The target is centromere protein S from Zymoseptoria tritici: MPSLASDDAINDERLKSALWYAVGKIVDEVTLSQGLNASPHFIGGLSELVAAKISAVSTDLEAFAQHDGRTTIGSKDVLLLARNNEALRAALQEKADEMKAKDKRAVR

The starting design is a 70-residue minibinder with three helices: SEKKLEKAIDKLFKALAPAFEEIFKNLSKQIQLLITVVTLFSVLEKFSKKGGISIDILEKIRDYILKKLE

This is the structural model for those sequences.
Amino acid sequence: MPSLASDDAINDERLKSALWYAVGKIVDEVTLSQGLNASPHFIGGLSELVAAKISAVSTDLEAFAQHDGRTTIGSKDVLLLARNNEALRAALQEKADEMKAKDKRAVR
Amino acid sequence: SEKKLEKAIDKLFKALAPAFEEIFKNLSKQIQLLITVVTLFSVLEKFSKKGGISIDILEKIRDYILKKLE
């Protein structure tokens, strides 16, 4: 088996670079419209927050599915991530219901 | 302006979506989309609390991100 640490480091660096670039673009566009420039430290902090959140979301979704005895993440697990934001949860629920209706039609 | 903010959100979405496609490649594209939307909003919500982004701007962000589900 290849070393996970080596593969993880390469994948993490590529993910962080893509997030840093995207975050920088967002911050620049928002601050430029307001006549401001964001510091590199602010952009770096947001990029690290995004990376940390991706890891946390991945861990939570796996734990939610495993607790329910599943190895596959489904929409109900994603709804749990949004449990404290009703507007977001309701929109996610509507989309999940739409997906299930389409699946029933396709299986028929 | 509102359109510049939307463009910036699109770029972050486009960076996040391939990452989740790689991490969750065994899941349907629709589930990957839901994960990306929740994560994107959660990041921006958390950052708004630290960066002083107004609630009005955060609600516009939420509404725009929710359009990605349509």

Every structure and binding outcome here comes from computation, not experiment. The binder's second helix supplies most of the interface, laying Ile31, Leu34, Ile35 and Val38 against a largely nonpolar surface that includes target Leu61, Val78, Leu92 and Met99. Its first helix reaches target Ile26 and Ile54, and its third rests near Leu88 and Ala91. Each mutant is made from the best design so far and compared with it, and edited positions always belong to the binder.

What affinity change is expected from leucine 66 to phenylalanine? A large decrease. Leu66, in the third helix, rests on target Leu88 and Ala91, but the mutant cannot be placed reliably. The ring may be too bulky there.

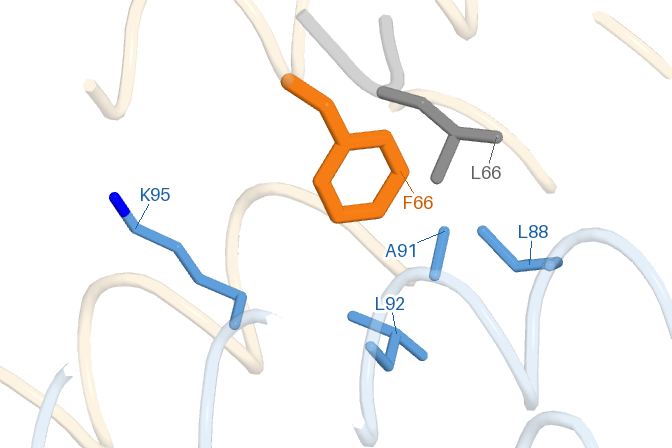
Leucine 66 to phenylalanine near target Leu88 and Ala91, with the old side chain gray, the new one orange and target residues blue. Each close-up shows one of several predicted models, with close polar atoms joined by dashes; the discussion ignores those that don't recur across predictions.

Is isoleucine 35 to tyrosine an upgrade for binding? No, it is a steep predicted downgrade. Ile35 meets target Leu61 from the second helix, and with tyrosine the binding arrangement becomes uncertain. A large ring with a polar tip probably fits this nonpolar spot badly.

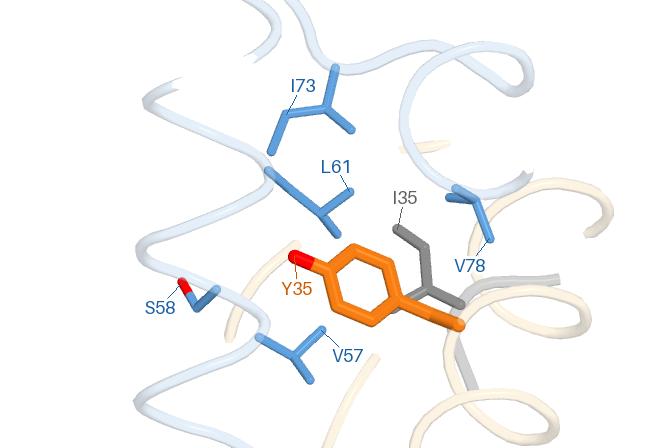
Isoleucine 35 to tyrosine near target Val57, Leu61 and Ile73.

Suppose threonine 39 were changed to isoleucine: would the design bind more poorly? Yes, by prediction. Thr39, in the second helix, lies against target Val57. Isoleucine looks a natural partner for valine, yet no dependable complex emerges, perhaps because space is tight.

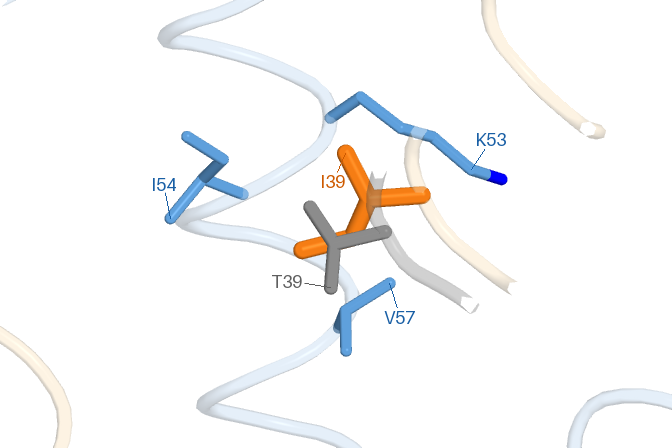
Threonine 39 to isoleucine near target Lys53, Ile54 and Val57.

Are leucine 12 to isoleucine and leucine 66 to isoleucine together a gain or a loss? A loss, as modelled. First-helix Leu12 contacts target Ile26, while Leu66 contacts Leu88 and Ala91. The mutant's placement is unclear. Branching nearer the backbone could disturb either site, so neither edit can be singled out.

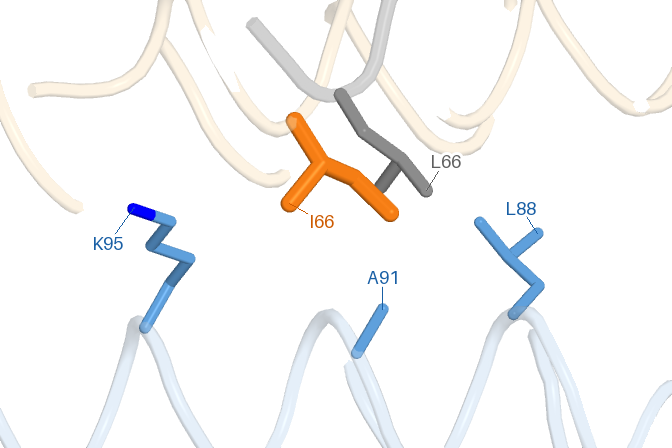
Leucine 66 to isoleucine near target Leu88, Ala91 and Lys95.

Would I regret ordering isoleucine 31 to tyrosine? Probably, since predicted binding gets worse. Ile31 sits early in the second helix, against target Gly74, Ser75 and Met99. The mutant finds no convincing fit, suggesting little room for a ring so near the target's backbone.

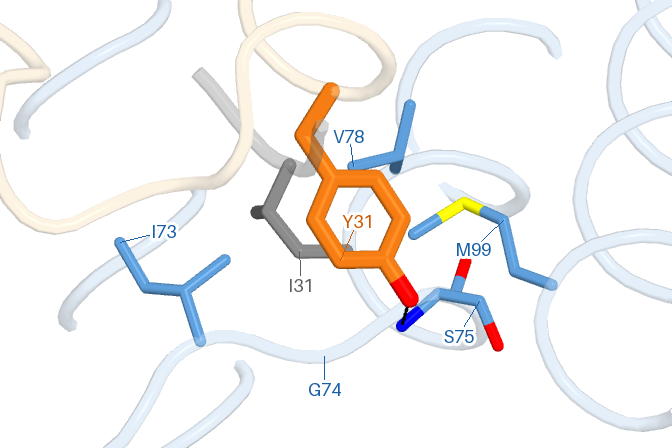
Isoleucine 31 to tyrosine near target Gly74, Ser75 and Met99.

Does lysine 11 to serine, paired with phenylalanine 24 to leucine, outperform the best design so far? No, it is computed to fall far short. First-helix Lys11 only grazes target Glu29, whereas Phe24, in a loop, covers Ser58 and Ile73. Losing the ring is a plausible cause, but the edits come together and leave no trustworthy structure to inspect.

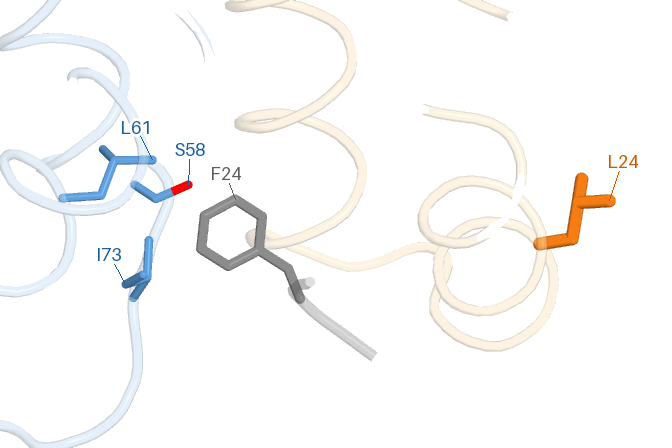
Phenylalanine 24 to leucine, overlaid on the earlier design's pose, near target Ser58, Leu61 and Ile73.

How is affinity expected to change with leucine 34 to glutamine? It drops sharply. Leu34, in the second helix, nestles among target Val78, Leu92, Lys95 and Met99. The mutant docks without certainty, likely because burying a polar amide among these side chains is costly.

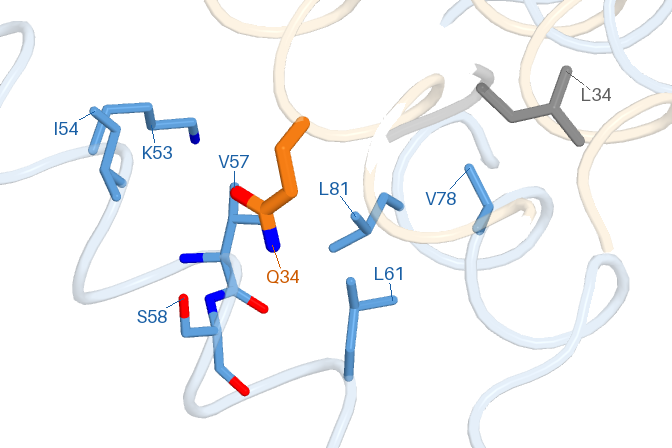
Leucine 34 to glutamine, overlaid on the earlier design's pose, with target Val57, Leu61, Val78 and Leu81.

Is lysine 11 to glutamate an upgrade? Yes, a predicted upgrade, and it is carried forward. Where lysine skimmed target Glu29, glutamate settles against Tyr21 and Ala22. Binder Phe20 also gains target Val57, and Leu34 gains Ser75. A negative charge may suit nearby target Lys25, though no salt bridge appears.

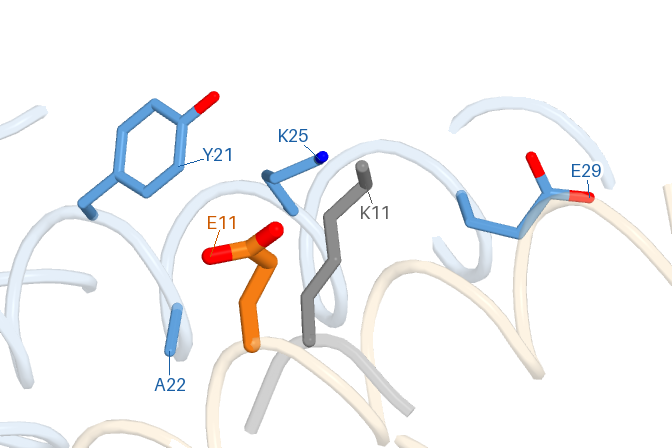
Lysine 11 to glutamate near target Tyr21, Ala22, Lys25 and Glu29.

Suppose serine 1 became valine: would binding be poorer? Yes, far poorer in the model. Ser1, at the chain's tip, hydrogen-bonds to target Glu29. Valine has no hydroxyl and merely brushes Glu29 and Ser33, so the lost bond may contribute.

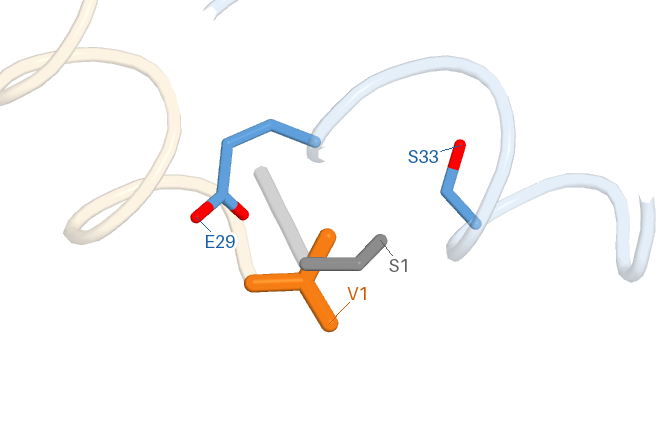
Serine 1 to valine near target Glu29 and Ser33.

Is leucine 34 to methionine a gain or a loss? A large predicted gain, and the edit stays. Methionine keeps target Ser75, Val78 and Lys95, while trading Met99 for Leu92. Its flexible chain may fill the pocket better while remaining nonpolar, unlike glutamine. The gain comes despite lost packing between binder Lys46 and target Leu49, and between binder Leu69 and target Lys95.

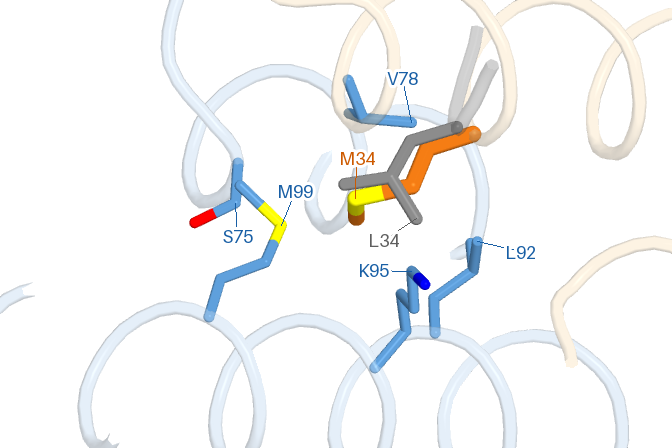
Leucine 34 to methionine among target Ser75, Val78, Leu92, Lys95 and Met99.

Would I regret ordering leucine 16 to valine with glutamine 30 to aspartate? No, computed binding improves, and both edits are kept. Val16, in the first helix, retains leucine's contact with target Ile54. Asp30, in the second, still meets target Lys95 and Met99 and adds salt bridges to Lys95 and Lys102. Binder Leu5, Ala15 and Thr39 also pick up target Glu29, Leu19 and Val57, respectively. Charge pairing is an appealing explanation, but neither edit is tested alone.

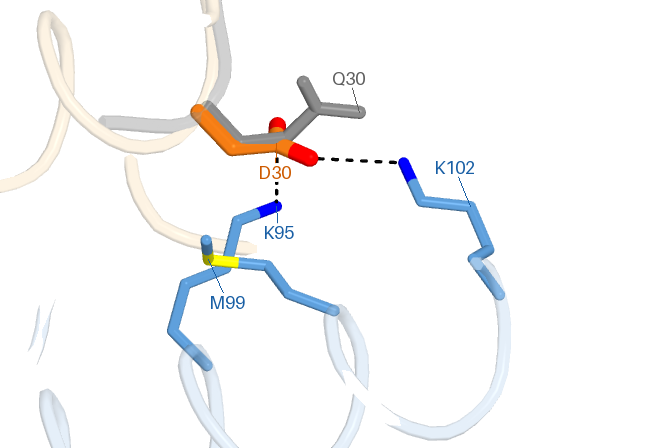
Glutamine 30 to aspartate near target Lys95, Met99 and Lys102.

Does alanine 8 to lysine outperform the best design so far? No, it is predicted to underperform. Lysine keeps this first-helix position's contacts with target Lys25 and Ile26 and forms a salt bridge to Glu29. Binder Glu11 pairs with Lys25 but leaves Tyr21 and Ala22, while Thr39 shifts from target Val57 to Lys53 and Ile54. The displaced packing seems to outweigh the new bridges.

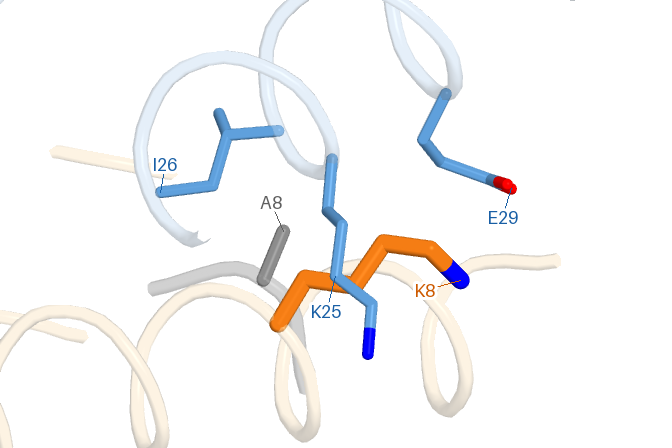
Alanine 8 to lysine near target Lys25, Ile26 and Glu29.

What affinity change is expected from phenylalanine 20 to tyrosine? None to speak of, so phenylalanine stays. Either ring lies on target Ile54 and Val57 from the first helix, although binder Thr39 loses Val57 in the mutant. The hydroxyl appears tolerated but adds no bond to the target.

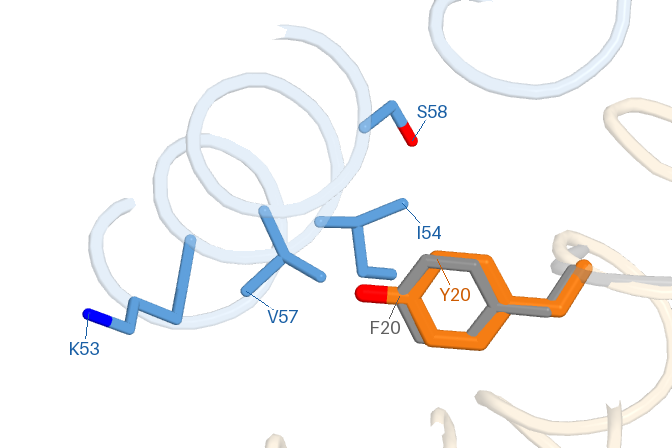
Phenylalanine 20 to tyrosine near target Ile54 and Val57.

Is serine 1 to lysine an upgrade? No, a modelled downgrade. Serine by now only skims target Glu29, and lysine finds no lasting partner despite that nearby opposite charge. Binder Leu5 loses Glu29, while Ile23 gains target Ile10. As with valine, a larger residue may unsettle this end of the helix.

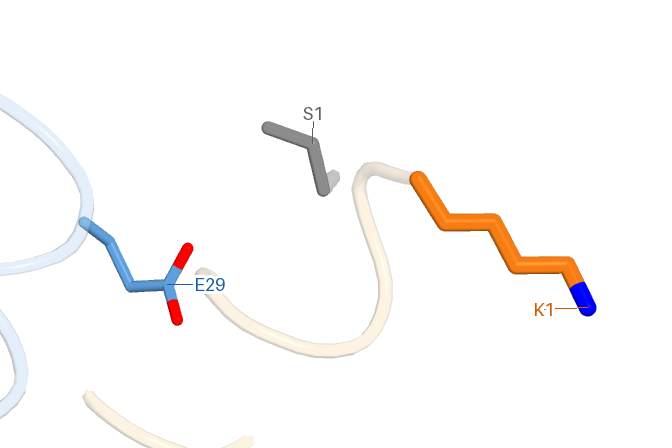
Serine 1 to lysine near target Glu29.

Suppose leucine 69 became alanine: would binding be poorer? Yes, much poorer by prediction. Leu69, late in the third helix, presses on target Ala91 and Leu92 and makes a backbone hydrogen bond to Lys95. Alanine keeps only a faint touch on Lys95. New contacts from binder Val37 to target Leu92 and binder Glu45 to target Asn85 apparently cannot compensate.

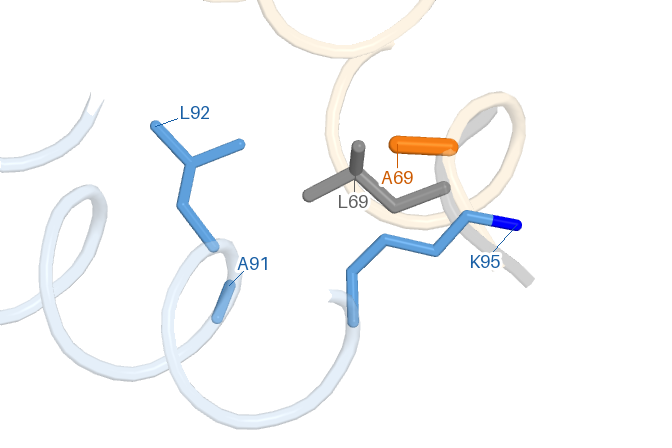
Leucine 69 to alanine near target Ala91, Leu92 and Lys95.

Is phenylalanine 24 to alanine a gain or a loss? A predicted loss. The ring spans target Ser58, Leu61 and Ile73, while alanine holds no steady contact. Binder Ile23 moves onto target Ser58, Leu61 and Glu62, but Glu11 and Ala15 lose their packing on Tyr21, Ala22 and Leu19. The ring probably helps position the first helix.

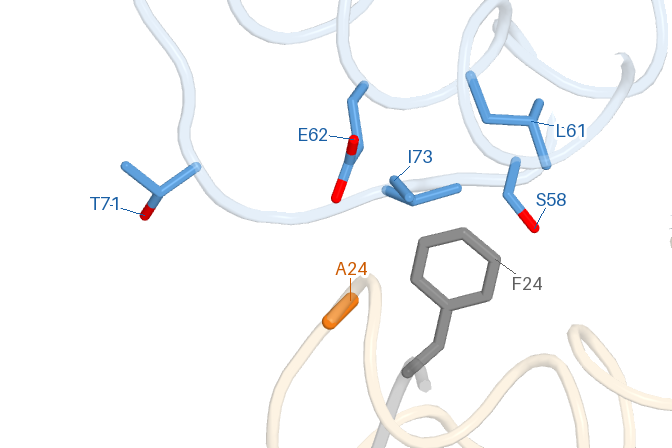
Phenylalanine 24 to alanine near target Ser58, Leu61, Glu62 and Ile73.

The best design overall combines lysine 11 to glutamate, leucine 16 to valine, glutamine 30 to aspartate and leucine 34 to methionine. It has a confidently modelled interface and is predicted to bind far better than the start: SEKKLEKAIDELFKAVAPAFEEIFKNLSKDIQLMITVVTLFSVLEKFSKKGGISIDILEKIRDYILKKLE

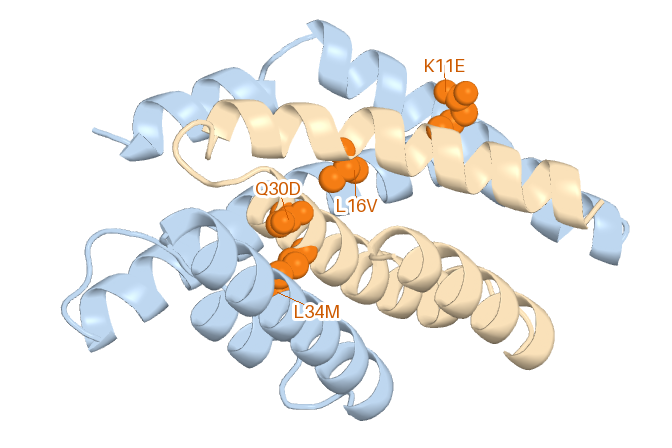
The final complex, with the target pale blue, the binder pale orange and side chains that differ from the start as orange spheres.

What does this target want from a binder? The predictions favor a closely fitted nonpolar core: methionine at binder position 34 against target Val78 and Leu92, Ile31 and Ile35 alongside, Phe24 over target Leu61 and Ile73, and Leu66 and Leu69 by target Ala91. Position 20 accepts either phenylalanine or tyrosine. At the edges they favor glutamate at 11 and, in combination with Val16, aspartate at 30 facing target Lys95 and Lys102, while Ser1, Ala8 and Thr39 are best left small. They argue against rings at 31, 35 or 66, a polar amide at 34, trimming 24 or 69 to alanine, and adding lysine at 1 or 8 to reach target Glu29.